Computed edits to a 77-residue minibinder against a DUF3717 domain-containing protein

The binder covers a face of the target made of helices and the loops that join them. The middle of this face is oily, with leucines, isoleucines, a methionine and two aromatic rings, and charged side chains stand around its rim. The target is a DUF3717 domain-containing protein from Pseudomonadota, and the chain used here may be only one domain of it. All structures and binding effects below were computed, not measured, and any of them may be mistaken.

Target sequence: MRVFNIAEIEFAINYWRTRIVPDDGALMCAPALSLLQLYGHMIFDRIEAVPESELDAEQGVALSVALYQHELPL

Starting binder sequence: SLKKYLEEIIEFLEKLPKSDADLHALEFLVDVFEEVLRNVRKFMRRKKVSEKERRNFARAVELVRELRKKIEERASN

Folding the sequences together gives this model.
Amino acid sequence: MRVFNIAEIEFAINYWRTRIVPDDGALMCAPALSLLQLYGHMIFDRIEAVPESELDAEQGVALSVALYQHELPL
Amino acid sequence: SLKKYLEEIIEFLEKLPKSDADLHALEFLVDVFEEVLRNVRKFMRRKKVSEKERRNFARAVELVRELRKKIEERASN
């Protein structure tokens, strides 16, 4: 089972907010907002890592894409 | 809606454990919310917004400023 630490969540938020321009009228792109909600929860409850099984589908995909792209040569 | 976004931002920033949370995490959040508020300001310049929305925006800006000041105080101690 994959476990994501808070630094990986932070990296993924930065990945999305620097690469995706928000839709007109949106304050931040949807993947970044979804992960920011998770990040906030971790800060409030002092959680350092979350297992993949506790993520909703949107959060899981957002994390996997950001972290997979970082690890690729291209 | 802008009203909902501003209310959610204010609630989050007011509840944040500024004295206890990791300093790096607080600094990251300040950077994120400064970007968000810049986007809100651009939106408000193009749209007619209510007085309540303007007051809420000013409150959100104040909260981010207070958070950065708190970070600086903790970093110097």
């Amino acid at each position: 089972m994959r476990v994501f630490n808070i630094a990986e969540i932070e990296f993924a938020i930065n990945y999305w907010r620097t690469r995706i321009v928000p839709d007109d009228g949106a304050l931040m792109c949807a993947p970044a907002l979804s992960l920011l909600q998770l990040y906030g929860h971790m800060i409030f409850d002092r959680i350092e890592a979350v297992p993949e099984s506790e993520l909703d589908a949107e959060q899981g995909v957002a994390l996997s894409v950001a972290l997979y792209q970082h690890e690729l040569p291209l | 809606s802008l009203k909902k976004y501003l209310e959610e931002i204010i609630e989050f920033l007011e509840k944040l454990p500024k004295s206890d949370a990791d300093l790096h995490a607080l600094e990251f959040l300040v950077d994120v919310f400064e970007e968000v508020l810049r986007n809100v300001r651009k939106f408000m310049r193009r749209k007619k917004v209510s007085e309540k929305e303007r007051r809420n925006f000013a409150r959100a800006v104040e909260l981010v400023r207070e958070l950065r000041k708190k970070i600086e105080e903790r970093a110097s101690n």

On the target, the oily area includes I13, L27, L33, L36, Y39, I43 and F44, while E10, R17, D24 and R46 supply charge. The binder meets it with two helices and the loop between them. From helix 1, the binder's Y5 lay against the target's L27, and F12 and K15 against F44. From the loop, L16 and P17 also reached F44, and D20 paired with R46. From helix 2, F28 sat among E10, I13, N14 and Y39, E35 formed a salt bridge with R17, and R46 formed one with D24. Each mutant below carried one edit to the current lead, which at first was the starting design.

The first mutant carried L16A, in the loop after helix 1. It scored below the current lead and was not kept. L16 had rested against the target's F44, and A16 still touched that ring, but the neighbouring P17 lost its own contact with it. The likely reason is size: alanine offers an aromatic ring much less nonpolar surface than leucine does.

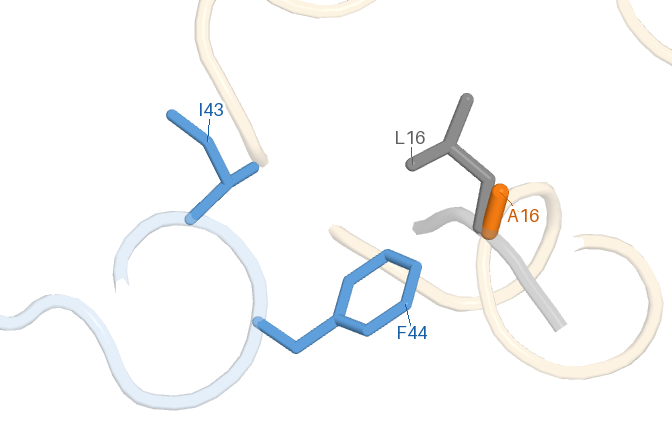
Close-up of L16A with the target's I43 and F44; the old side chain is gray, the new one orange and the target's residues blue. Only one of the repeated predictions is pictured each time, with dashes for its possible hydrogen bonds; the text counts only contacts that most of the models share.

The next edit was F28L, in helix 2. It was predicted to be strongly deleterious, and the current lead stayed as it was. In the lead, F28 filled a site lined by the target's E10, I13, N14 and Y39. With leucine there, the model could not place the binder reliably, so no new contacts can be read. Leucine is also nonpolar, which suggests that the site needs the breadth of an aromatic ring and not just an oily side chain.

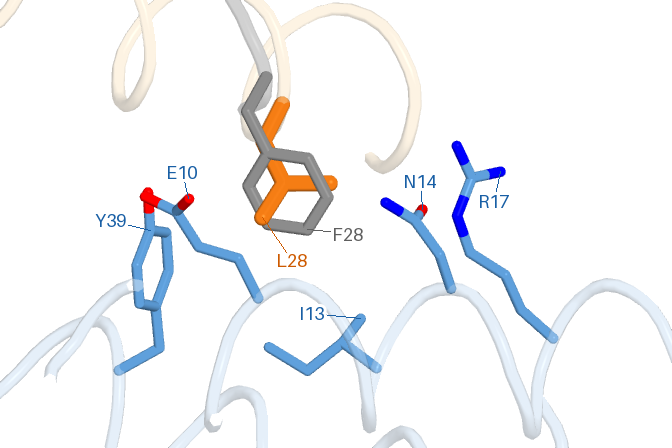
Close-up of F28L with the target's E10, I13, N14, R17 and Y39.

E35I, further along helix 2, also scored far below the current lead and was dropped. E35 had held the target's R17 through a salt bridge. Isoleucine has no charge with which to answer that arginine, a plausible cause of the loss, although the binder's position was again too uncertain for contacts to be compared.

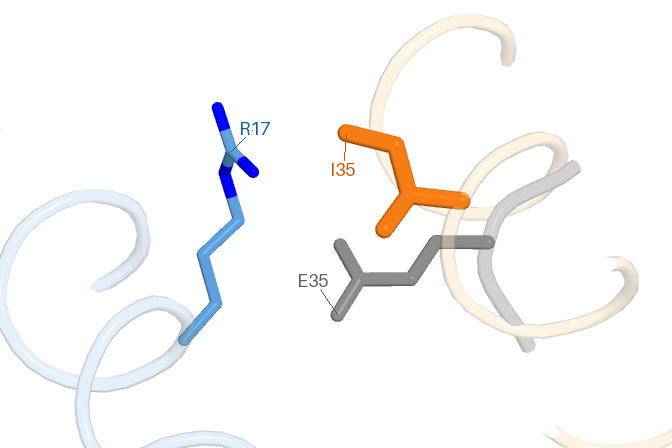
Close-up of E35I with the target's R17.

In the L29Q mutant, a helix 2 leucine became glutamine. The edit was predicted to be strongly deleterious, leaving the starting design as the current lead. L29 had lain against the target's Y39. Glutamine is polar and probably a poorer partner for that ring, but no dependable placement was found to show where it went.

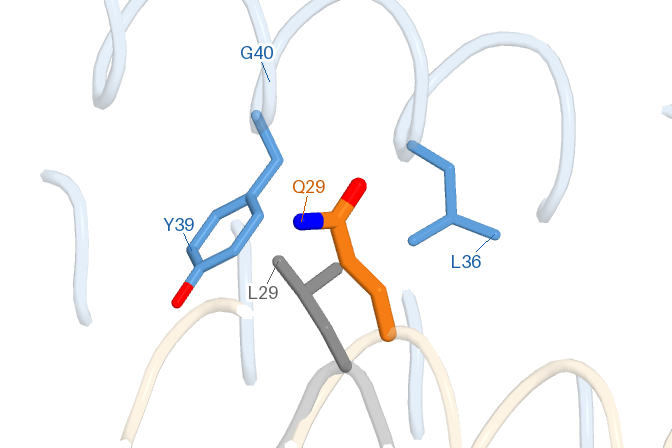
Close-up of L29Q with the target's L36, Y39 and G40.

F28I returned to the site of the target's E10, I13, N14 and Y39. It scored far below the current lead and was rejected. As with leucine at this position, the modelled complex was too uncertain to yield contacts. Isoleucine keeps the oily character but loses the ring, so the inference is the same: nonpolar bulk of this smaller kind does not stand in for phenylalanine.

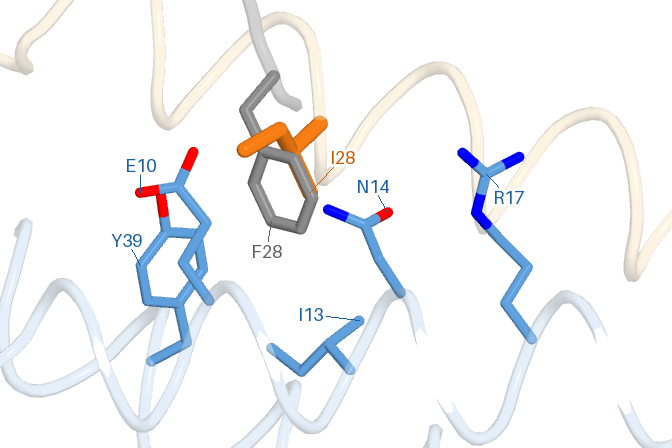
Close-up of F28I with the target's E10, I13, N14, R17 and Y39.

E35R reversed the charge at the helix 2 position facing the target's R17. This mutant scored below the current lead, which was retained. The salt bridge was replaced by two positive charges close together, and their repulsion probably explains the result. Elsewhere the binder's D20 lost its salt bridge with the target's R46, and H24 no longer lay against E10. Some contacts were gained, including a hydrogen bond from the side chain of the binder's Y5 to the backbone of the target's M28, but they did not make up the difference.

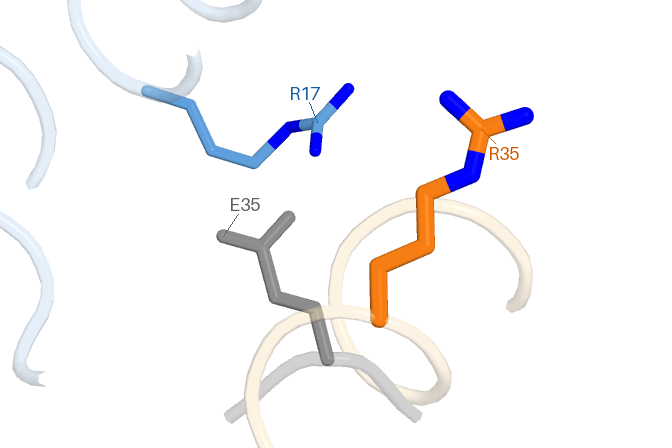
Close-up of E35R with the target's R17.

L16K put a positive charge at the loop position beside the target's F44. The edit was predicted to be deleterious, so the binder went forward without it. L16 had rested on that ring, whereas K16 settled into no lasting contact with the target. A charged side chain is probably less at ease than leucine against an oily surface.

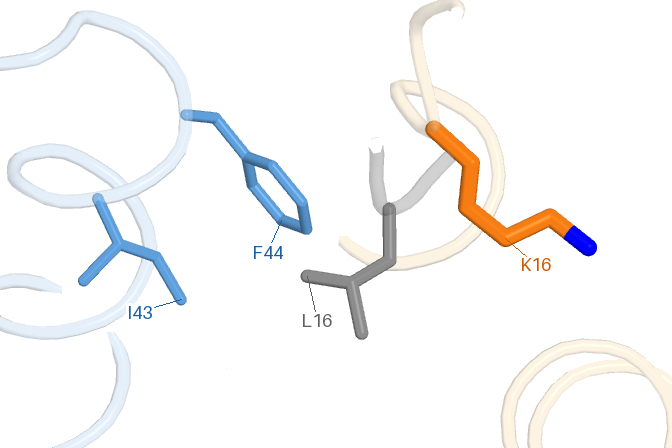
Close-up of L16K with the target's I43 and F44.

With F12H, a helix 1 phenylalanine became histidine, and the mutant scored far below the current lead, which did not change. F12 had lain against the target's G40 and F44. H12 turned up against Q37 instead, and the binder's H24 lost its packing on the target's E10, while L29 gained contact with I43. Histidine's ring is smaller and more polar, which may suit this oily spot poorly.

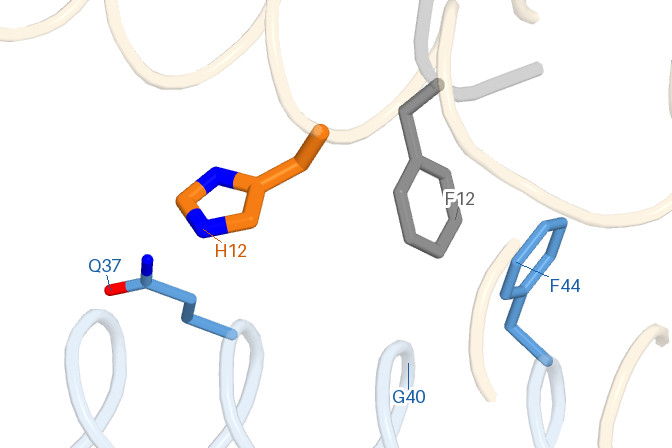
Close-up of F12H with the target's Q37, G40 and F44.

The edit F43A shortened a side chain near the end of helix 2. It scored far above the current lead and replaced it, so alanine at 43 was carried into the mutants that follow. F43 had touched only the target's G25, and A43 made no lasting contact at all. The binder's A25 also lost its contact with the target's Y39. The contacts therefore show losses and do not explain the gain; one possibility is that a large oily ring earned little beside a bare glycine.

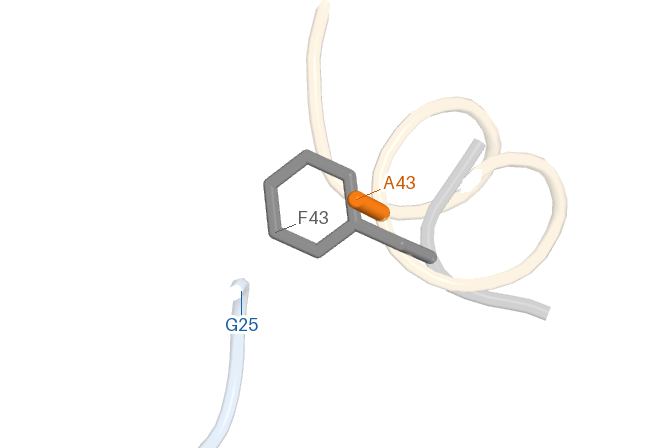
Close-up of F43A with the target's G25.

E35R was then tried in the new lead, with A43 present. It was predicted to be strongly deleterious, and the current lead was kept. R35 again stood close to the target's R17, this time touching it, in place of the salt bridge made by E35. The whole binder shifted, and N39 lost both its packing on the target's L27 and the hydrogen bond from its side chain to that residue's backbone. Repulsion between like charges remains the simplest reading, and it fits the earlier result at this position.

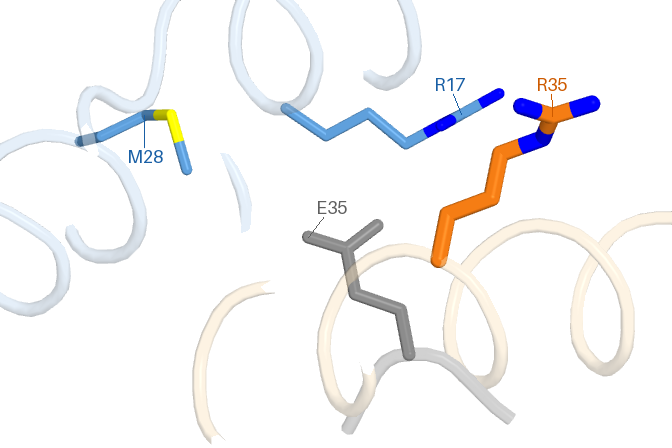
Close-up of E35R, made in the lead carrying A43, with the target's R17 and M28.

F12Y added a hydroxyl group to the helix 1 ring. The mutant scored below the current lead and was set aside. Y12 kept the contacts of F12 with the target's G40 and F44, added L36, and formed side-chain hydrogen bonds to the backbones of L36 and G40. On contacts alone it looked richer, so they do not account for the drop. The extra polar group may carry a cost in oily surroundings.

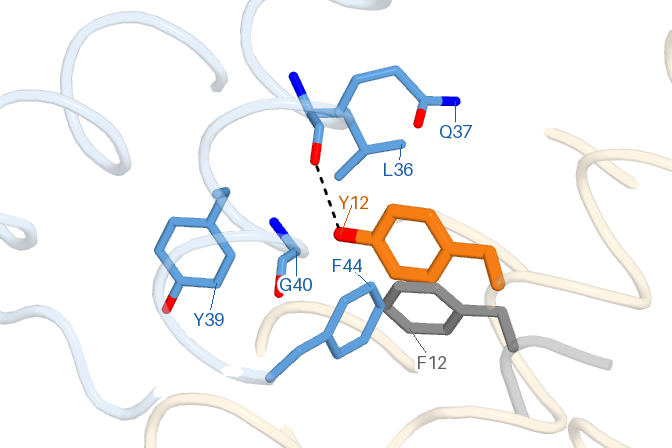
Close-up of F12Y with the target's L36, Q37, Y39, G40 and F44.

D20N, in the loop, removed a negative charge while keeping the side chain's size. It scored far below the current lead, which stayed in place. In that lead D20 made only slight contact with the target's R46, and N20 did much the same. The contacts thus leave the size of the loss unexplained, though the missing charge, which could attract the arginine even without close touch, is a reasonable suspect.

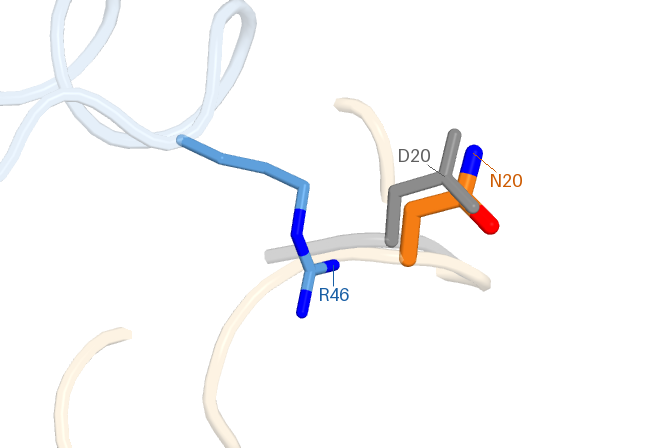
Close-up of D20N with the target's R46, the old binder laid onto the new pose.

In the R46I mutant, the arginine near the end of helix 2 became isoleucine. The edit was predicted to be deleterious and was not carried on. The binder's R46 had formed a salt bridge with the target's D24, and I46 found no lasting contact. Loss of the charge that matched this aspartate is the likely cause.

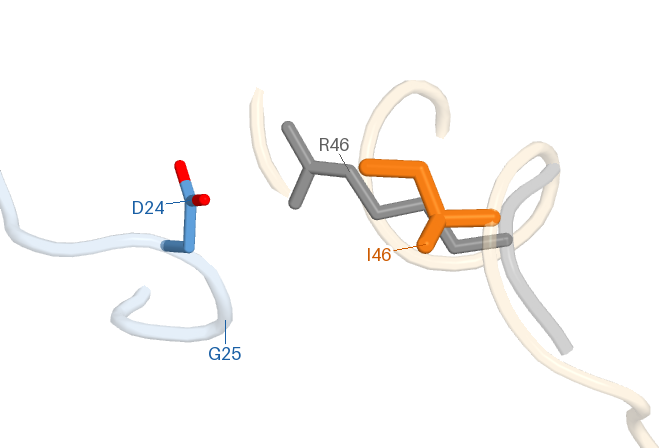
Close-up of R46I with the target's D24 and G25.

P17V changed the loop residue next to L16. It was predicted to be neutral, scoring about level with the current lead, which was left unchanged. P17 had rested against the target's F44, and V17 did not do so steadily. The binder's S19 took up contact with F44, however, and F33 with L36, which may have offset the loss.

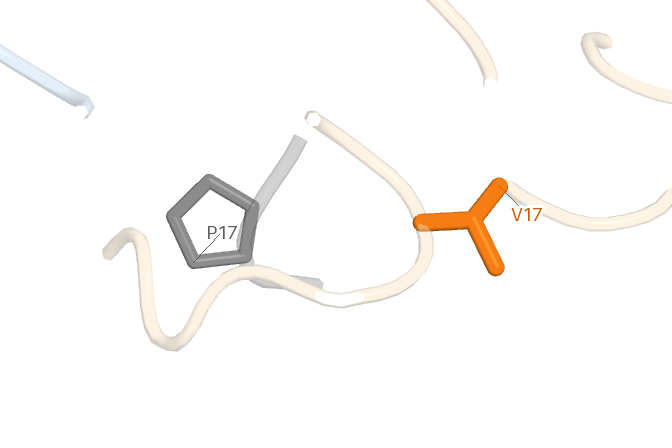
Close-up of P17V, the old binder laid onto the new pose, with no target residue close enough to be drawn.

F28E placed a negative charge where the helix 2 ring had been. This mutant scored far below the current lead and was discarded. F28 had sat among the target's E10, I13, N14 and Y39, and after the edit the binder again had no trustworthy placement. Glutamate lacks the ring and is charged besides, a poor match for the oily part of this site and for the like charge of E10.

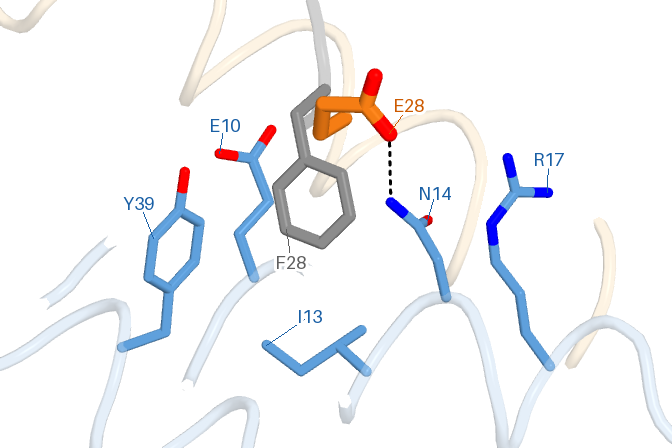
Close-up of F28E with the target's E10, I13, N14, R17 and Y39.

L16E tried a negative charge in the loop. The mutant was predicted to be deleterious, and the current lead held. E16 did gain a salt bridge with the target's R46, but it gave up the contact of L16 with F44. The binder also shifted, so that K15 left F44 and F12 left G40, while the side chain of Y5 formed hydrogen bonds to the backbones of L36 and G40. It seems that the new charge pair did not repay the lost nonpolar contact.

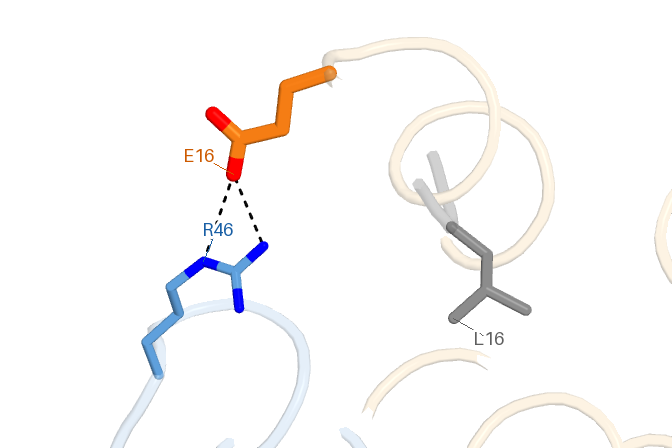
Close-up of L16E with the target's R46, the old binder laid onto the new pose.

A25W exchanged a small helix 2 residue for the largest one. It scored far below the current lead and was not adopted. A25 had only grazed the target's Y39 and I43, whereas W25 lay against I6 and I43. Despite that added contact, the binder's V36 lost its hold on the target's M28. Tryptophan is probably too bulky for a place that alanine fits.

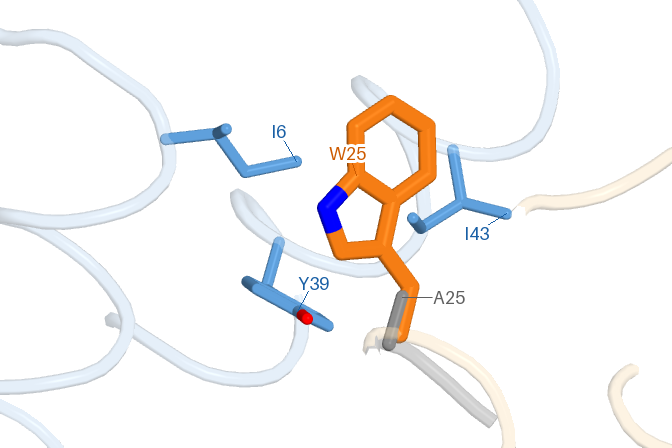
Close-up of A25W with the target's I6, Y39 and I43.

V36M lengthened a nonpolar side chain in the middle of helix 2. It scored above the current lead and took its place. V36 had lain against the target's L27 and M28; M36 kept both and reached L36 as well, and the neighbouring E35 now touched M28. A longer, flexible, oily side chain probably covers more of this nonpolar patch.

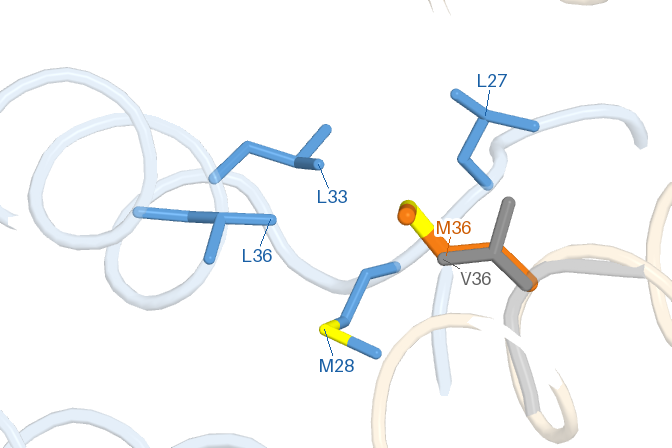
Close-up of V36M with the target's L27, M28, L33 and L36.

The best design overall was therefore the starting binder with F43A and V36M, and it was predicted to score far above the start. In its model E35 kept the salt bridge with the target's R17, D20 paired with R46, and R46 paired with D24.

Best binder sequence: SLKKYLEEIIEFLEKLPKSDADLHALEFLVDVFEEMLRNVRKAMRRKKVSEKERRNFARAVELVRELRKKIEERASN

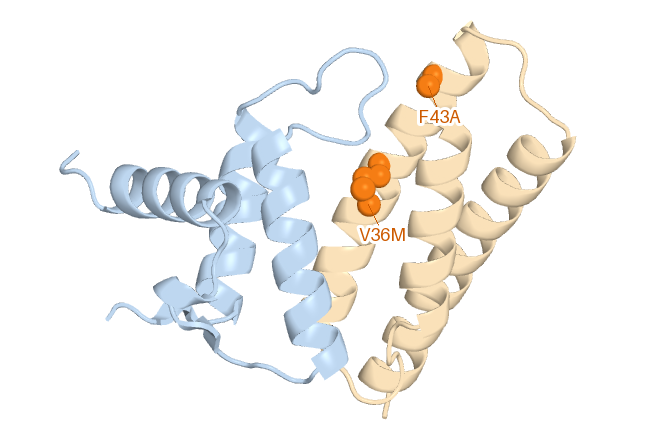
The whole final complex, with the target in pale blue, the binder in pale orange and the side chains that differ from the start as orange spheres.

Taken together, the predictions favor a binder that sets oily side chains on the middle of this target and matching charges at its rim. Position 28 asks for phenylalanine, facing the target's E10, I13, N14 and Y39; leucine, isoleucine and glutamate all fell far short. Position 12 also favors phenylalanine, against G40 and F44, over tyrosine and, by a wider margin, histidine. Leucine is preferred at 16, beside F44, over alanine, lysine and glutamate, and at 29, beside Y39, over glutamine. At 36, methionine improved on valine over L27, M28 and L36.

Among the charged positions, 35 needs a negative side chain for the target's R17, since isoleucine and arginine both scored worse. A positive one at 46 suits D24, and aspartate at 20 is favored near R46, though the contacts there explain little. Position 25 should stay small, and alanine is better than phenylalanine at 43, for reasons the model leaves open. Position 17 tolerates either proline or valine. The binder's Y5, H24, V32 and N39 also touch the target, but no edit tested them. What to avoid, on these predictions, is charge or polarity against the oily centre, a positive charge facing R17, and added bulk at 25. More contacts did not always mean a better score, as F12Y and A25W both showed.